Designing a minibinder for the POLO box domain of mouse PLK5

How does a small protein hold on to a surface that is partly oily and partly charged? That is the problem posed by the POLO box domain of mouse PLK5, an inactive serine/threonine-protein kinase. At our site, strands present aromatic rings and leucines, while the adjoining loops present charges and backbone groups that need partners when water leaves. All structures and binding effects here are computed predictions, not experimental findings.

Here is the target: WAPKWVDYSLKYGFGYQLSDGGSGVLFRDGSHMALRPQGGHVSYQPDQGTLWTFTLRDVPSPLRAKLAVLRLFACYMQR

Here is our starting binder, 86 residues long: MRFSAAVVVSLNGEPTEAIYLSANSKEEIKRKMREAIEELLREAERKGGYEEISFYVALRTSKSLLEEFREFLESLGINFRLINVN

A model of the two together, with the target as the first chain:
Amino acid sequence: WAPKWVDYSLKYGFGYQLSDGGSGVLFRDGSHMALRPQGGHVSYQPDQGTLWTFTLRDVPSPLRAKLAVLRLFACYMQR
Amino acid sequence: MRFSAAVVVSLNGEPTEAIYLSANSKEEIKRKMREAIEELLREAERKGGYEEISFYVALRTSKSLLEEFREFLESLGINFRLINVN
């Protein structure tokens, strides 16, 4: 069964899942991406940058690889 | 120098909240980490209903500074695990 958090610091970063169903990753480049518990919205903050919020549909192309990693972590951590 | 962290609190081994932090100096990220941990402790105490509280601290820092951050977190008197993301 899957843990509530994953340490992939050598490849991707630190992934976590909260008891309310929200999840996030602190990436190796210092950026952070999180999914809300209800889904549908992604928050992203570049290292030392402004917080951005997108719907899943509207995530910009440069961020889609990170979103894929976050979703894989979230799926892996589900029980 | 840039520092980024995620502080995740767990109650009875279950992660319940996370705070993302960033800063441009070692002292600033330490202050932000202490403040975040103190806020998470206050919120957990207000809600109650747990026997164990622990923290996961994922930190993007240089390898040369990692032990200094471990010592800092130890000085806060919390149960924690430090993870270097860099």

We compare each mutant with the baseline, the best design so far, and its mutations carry forward only if it beats that baseline.

We begin with S to L at position 4, S to A at 22 and N to K at 84. Binder S4 hydrogen-bonds to target D47 and the G30 backbone, while the other two graze target loops. Assessed together, these mutations are predicted to underperform the baseline. No reliable binding arrangement emerges. Leucine cannot make serine's side-chain hydrogen bonds, which is one plausible cause.

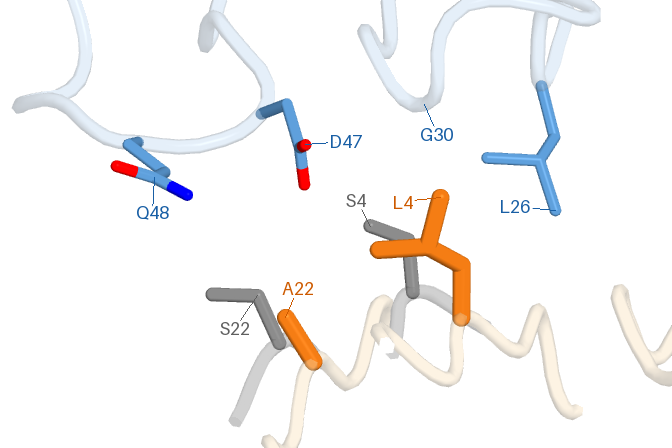
S to L at 4 and S to A at 22, old side chains gray and new orange, with target G30, D47 and Q48 in blue. Here and below, any dashes link polar atoms that lie close in one sampled model; the text goes by what most predictions agree on, which may be fewer bonds.

Next come F to Y at position 3, S to H at 4 and Y to H at 20. Binder F3 skims target D47 and Q48, while Y20, on the binder's second strand, lies against target L26, H32 and Q45 and hydrogen-bonds to the G30 backbone. Carrying these mutations, the binder is expected to attach less firmly. Its placement is uncertain, but histidine may be too bulky at 4 or too polar at 20.

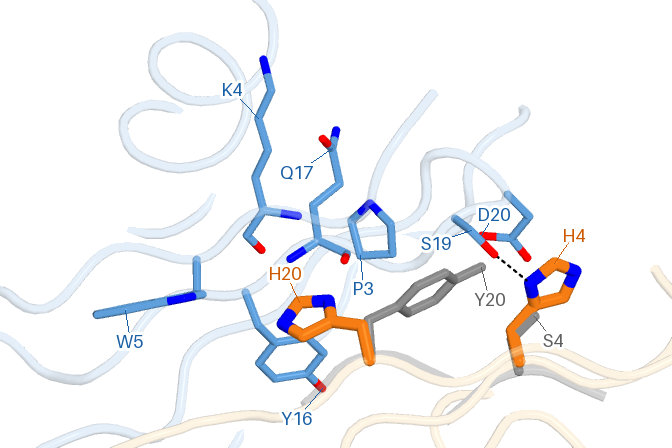
Y to H at 20 and S to H at 4, old binder overlaid on the new pose, with target W5 and Y16.

Let's talk about T to M at position 16, where threonine just brushes target L18 and S19. It leaves predicted binding about the same. Methionine only brushes the same pair, so its longer side chain apparently finds little to cover.

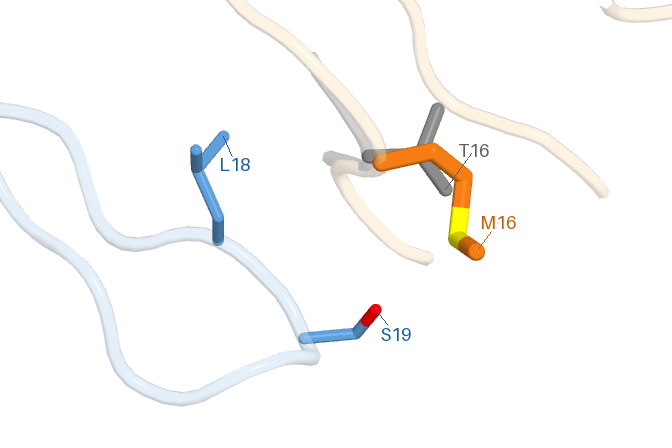
T to M at 16, with target L18 and S19.

Now take E to L at position 17, R to G at 60, K to E at 63 and N to Q at 86. Only binder R60 is much engaged, forming a salt bridge with target D47, touching D29 and hydrogen-bonding to the R28 backbone. Scoring this mutant suggests essentially unchanged binding. Glycine gives up all of that, so either those interactions are worth little, or new bonds elsewhere, to target Q48 and R28, compensate.

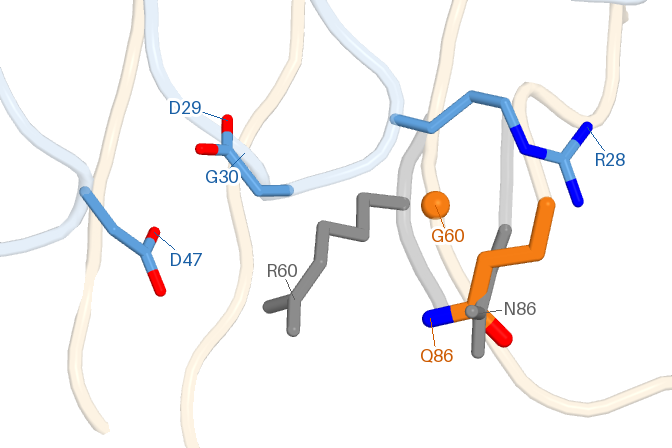
R to G at 60 and N to Q at 86, with target R28, D29 and D47.

As for Y to L at position 20 alone, replacing the ring that meets target L26, H32 and Q45, the prediction is looser binding. There is no dependable pose to inspect, but leucine may cover this patch less well than a flat ring.

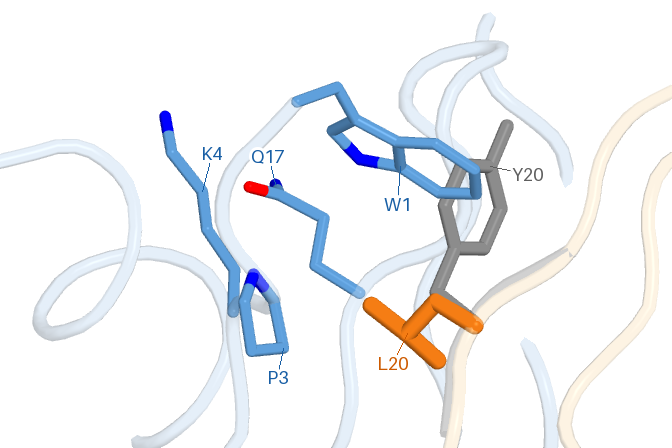
Y to L at 20, old binder overlaid on the new pose, with target P3, K4 and Q17.

Consider Y to I at position 20, R to G at 60 and R to K at 81. Besides the ring and the salt bridge, this replaces an arginine resting on target W5. On assessment, the mutant is predicted to fall short of the baseline. Its position on the target is unresolved, and we cannot single out a cause.

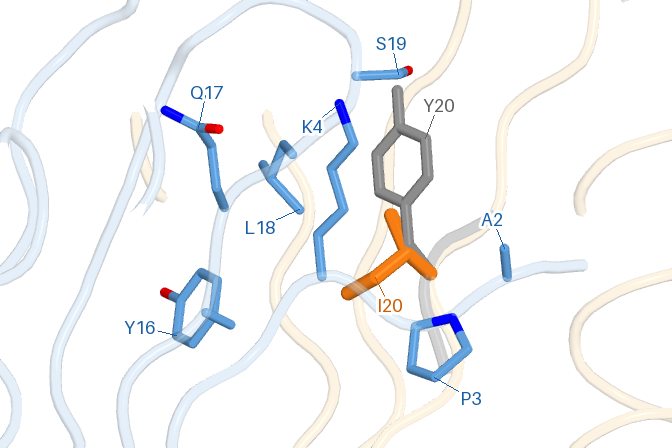
Y to I at 20, old binder overlaid on the new pose, with target Y16, Q17 and L18.

Then we have S to Q at position 22, where serine lightly touches target D47 and Q48. With glutamine, the binder is expected to hold less firmly. No clear pose results, and those faint original contacts don't explain why.

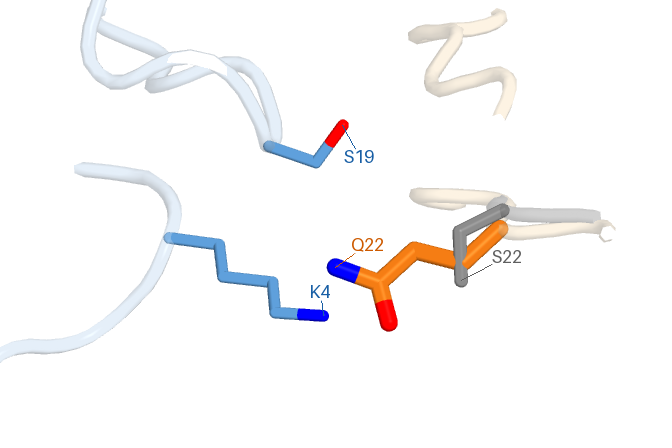
S to Q at 22, old binder overlaid on the new pose, with target K4 and S19.

Let's look at E to V at position 17, where glutamate hardly reaches target L18. It hurts predicted binding and leaves the placement in doubt. Leucine passes here in an earlier combination, so losing the charge seems an incomplete explanation.

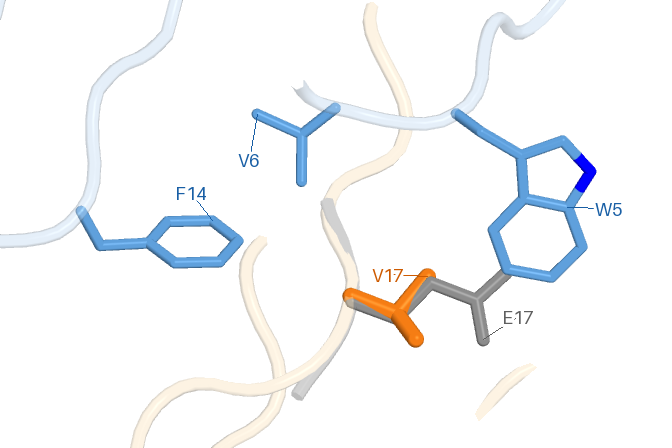
E to V at 17, old binder overlaid on the new pose, with target W5, V6 and F14.

Here are Y to I at position 20 and R to G at 60 again, now with E to R at 71, a helix position with no steady target contact. Scoring suggests binding much like the baseline's. Binder I20 keeps only target H32, while binder A6 gains target F14 and binder I83 gains target W5. Packing elsewhere may make up for the ring. The difference from the earlier isoleucine mutant could lie at either 71 or 81.

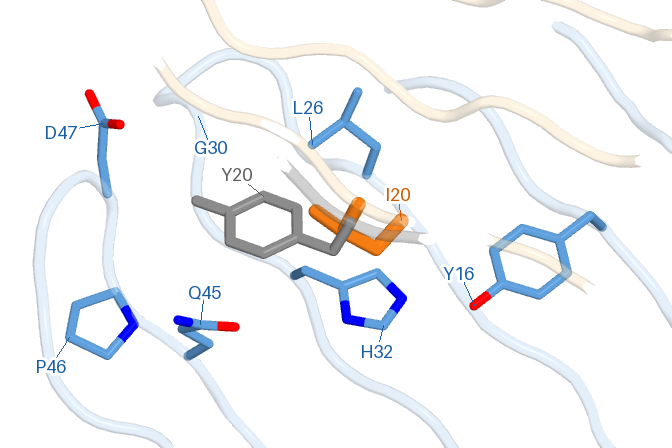
Y to I at 20, with target L26, H32 and Q45.

What about S to L at position 4, R to G at 60, L to Q at 65 and I to V at 83? Binder S4 and R60 both engage target D47, binder I83 sits on target F14, and position 65 has no lasting contact. This mutant is predicted to bind more loosely. It has no settled pose, and the lost serine is a suspect, though not an isolated one.

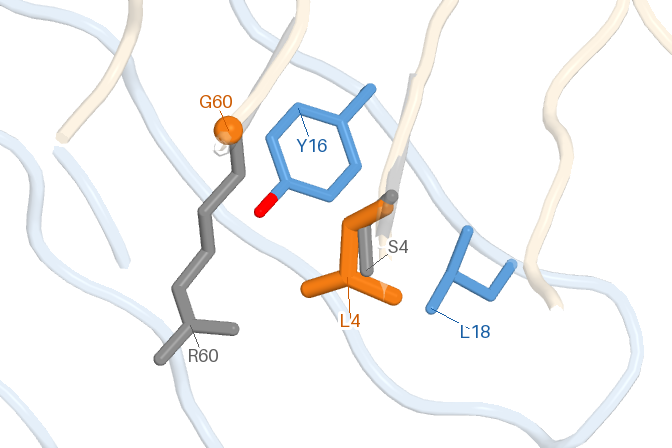
S to L at 4 and R to G at 60, old binder overlaid on the new pose, with target Y16 and L18.

Another mutant combines F to N at position 3, E to Y at 17, A to M at 58 and N to H at 84. Binder A58 nestles against target F14, and the rest are peripheral. Assessed as a set, they underperform the baseline in the prediction. Methionine may crowd the target's ring, but without a trustworthy pose that remains a guess.

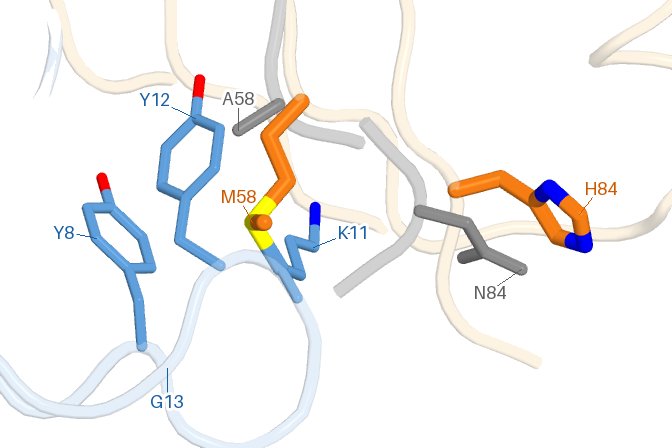
A to M at 58 and N to H at 84, old binder overlaid on the new pose, with target Y8, K11 and Y12.

We turn to R to K at position 2, S to H at 4, N to D at 24 and K to E at 63. Binder R2 leans on target Q48, which binder N24 grazes, and position 63 stands clear. Carrying these, the binder is expected to attach more weakly. Its pose is undetermined, and again a larger residue at 4 may disrupt the bonds to target G30 and D47.

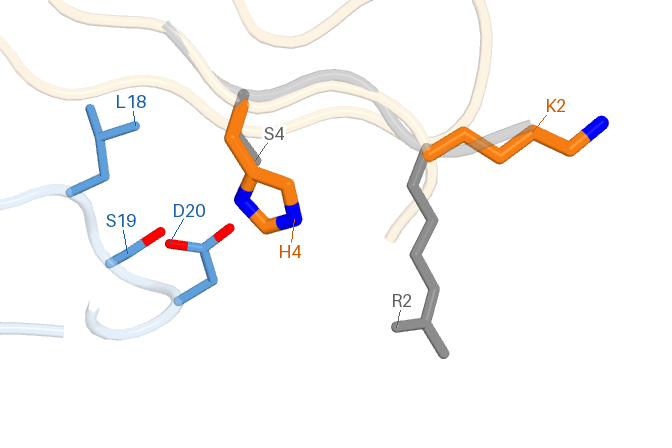
S to H at 4 and R to K at 2, old binder overlaid on the new pose, with target L18, S19 and D20.

Let's talk about S to R at position 4, V to I at 8, E to Q at 17 and I to V at 83. Binder V8, the newcomer here, rests against target Y16. The combination hurts predicted binding and yields no convincing pose. Every mutant that enlarges position 4 fares poorly, which suggests limited room beside target G30, although other mutations always come along.

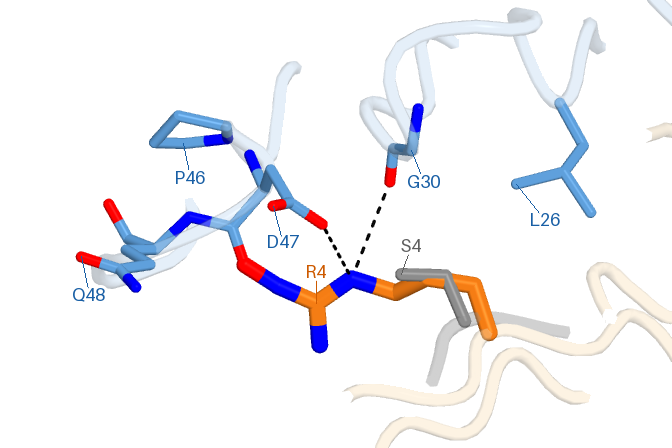
S to R at 4, with target L26, G30 and D47.

Now take P to L at position 15. This proline, on the binder's second strand, contacts target K4 and L18 and shares a backbone hydrogen bond with target S19. Scoring suggests far better binding, and this mutant becomes the baseline. Leucine keeps the same partners, so the contacts don't explain the gain. Perhaps it fills the space better, or removing proline's ring lets the strand relax.

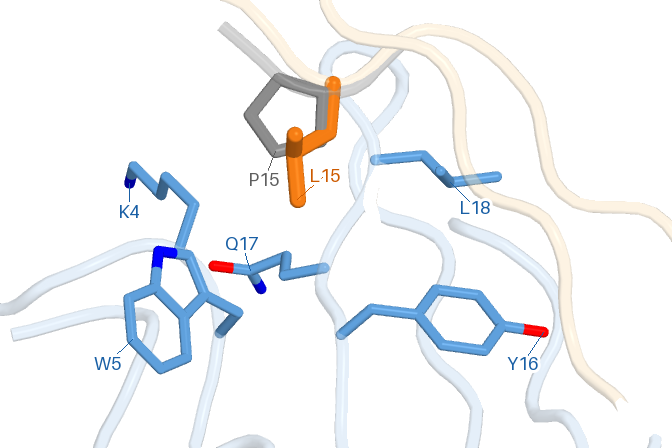
P to L at 15, with target K4, W5 and L18.

What of F to D at position 3, E to M at 17 and S to N at 22? The old residues only skim target L18, D47 and Q48. This mutant is predicted to bind more tightly, and all three mutations carry forward. Binder N22 hydrogen-bonds to the backbone of target D47, although binder S4 loses its bond to that residue. Position 3 has no steady contact and 17 stays marginal. Asparagine may have a reach that suits this loop better than glutamine's, but we cannot credit it alone.

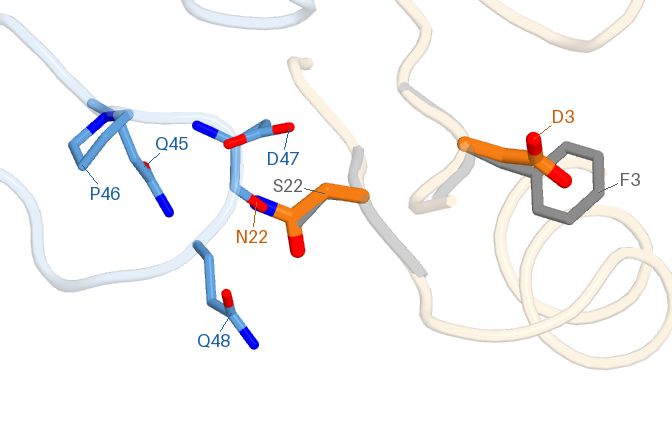
S to N at 22 and F to D at 3, with target P46, D47 and Q48.

Next are A to V at position 6, M back to E at 17, Y to F at 20 and L to K at 41. Binder A6 and Y20 share target L26, position 17 grazes target L18, and 41 lies on a helix off the interface. Assessed together, they are predicted to outperform the baseline, and this mutant replaces it. Binder V6 now spans target Y16, L26 and H32, while binder F20 keeps the ring's packing without the hydroxyl's bond. Fuller nonpolar packing is a likely contributor.

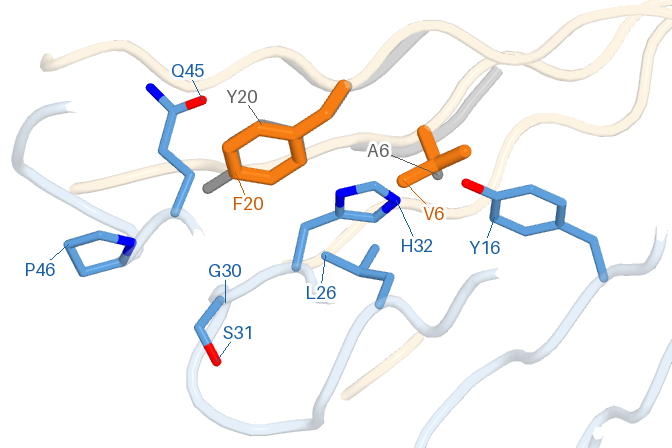
Y to F at 20 and A to V at 6, with target Y16, L26 and H32.

Consider L to I at position 15, R to H at 60 and V to N at 85. In this baseline, binder L15 meets target K4, W5 and L18, binder R60 pairs with target D47, and binder V85 covers target S9, L26 and R28. Carrying these mutations, the binder is expected to attach less firmly. Isoleucine keeps leucine's partners, histidine loses the salt bridge, and asparagine hydrogen-bonds to target S9 and the backbones of F14, L26 and F27. Those bonds may not repay the cost of stripping water from an amide.

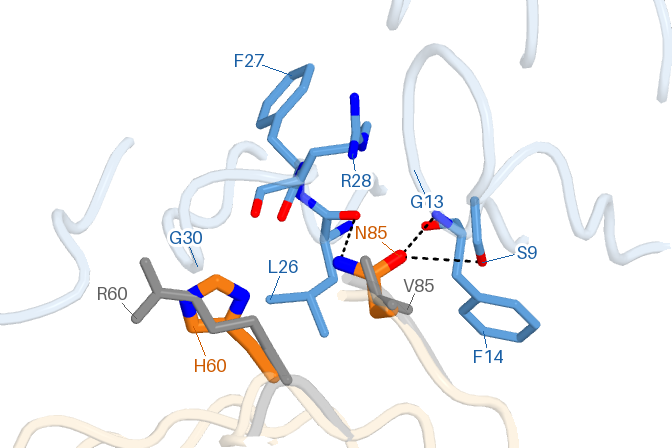
V to N at 85 and R to H at 60, with target S9, F14, L26 and R28.

Let's talk about F back to Y at position 20, where the ring lies on target L26, H32 and Q45. It makes little difference to predicted binding, so phenylalanine stays. The hydroxyl regains its bond to the target's G30 backbone, which suggests that the ring's packing matters more than that bond.

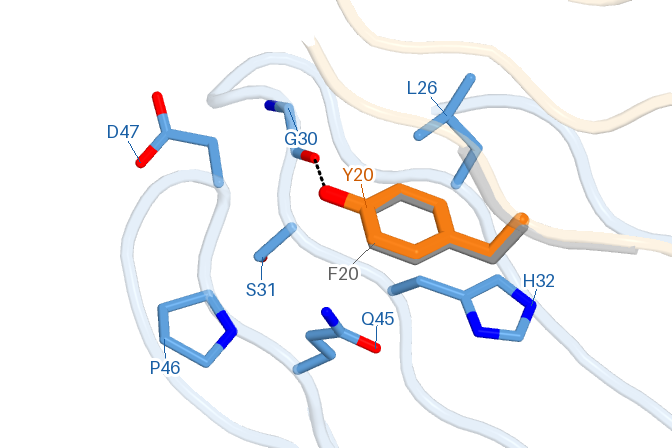
F to Y at 20, with target L26, G30, H32 and Q45.

Now we have R to Y at position 2, F to T at 20, R to Y at 60 and R to Y at 81. The old residues engage target Q48, the L26 patch, D47 and W5, respectively. For this mutant, the prediction is looser binding. Binder Y2 keeps target Q48, but threonine retains only target H32, now with a hydrogen bond. The salt bridge disappears, as does the packing from positions 15 and 81, so the likely cause is a broad loss of contact.

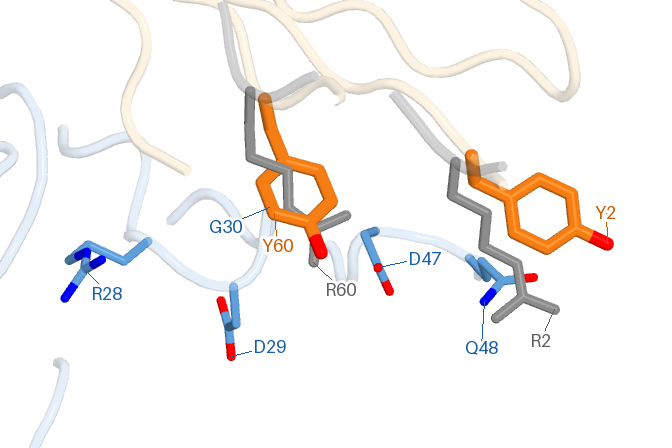
R to Y at 60 and at 2, with target R28, D29, D47 and Q48.

Our best design, then, differs from the start by F to D at position 3, A to V at 6, P to L at 15, Y to F at 20, S to N at 22 and L to K at 41. It has a confidently modelled interface and is predicted to bind far better than the starting binder.

Here is its sequence: MRDSAVVVVSLNGELTEAIFLNANSKEEIKRKMREAIEELKREAERKGGYEEISFYVALRTSKSLLEEFREFLESLGINFRLINVN

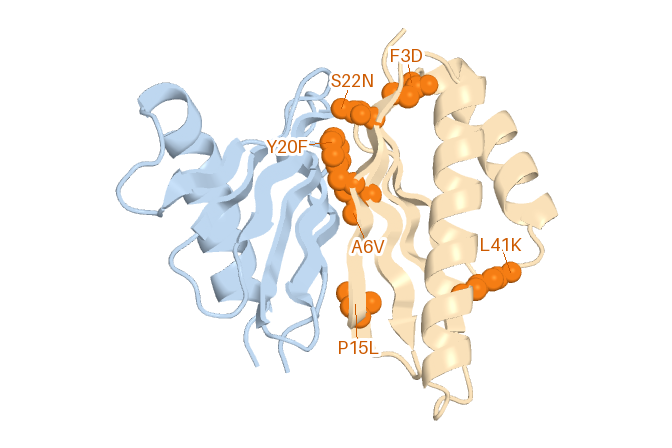
The final complex, target pale blue and binder pale orange, with side chains that differ from the start as orange spheres.

So what does this target want? The predictions favor a largely nonpolar binder sheet, with V6, V8, A18 and an aromatic ring at 20 covering target Y16, L26 and H32. Binder A58 and I83 meet target F14, and binder Y56 and R81 meet target W5, though none of these is tested alone. The clearest single preference is leucine over proline at 15, beside target K4 and L18.

Along the target's loops, the predictions favor compact polar residues that reach the backbone, with serine at 4 and probably asparagine at 22, while the salt bridge from 60 appears dispensable in some combinations. They argue against valine at 17, leucine at 20 and glutamine at 22. More tentatively, since the evidence comes from combined mutations, they also discourage bulk at 4 or 58 and trading nonpolar packing at 20 or 85 for extra hydrogen bonds.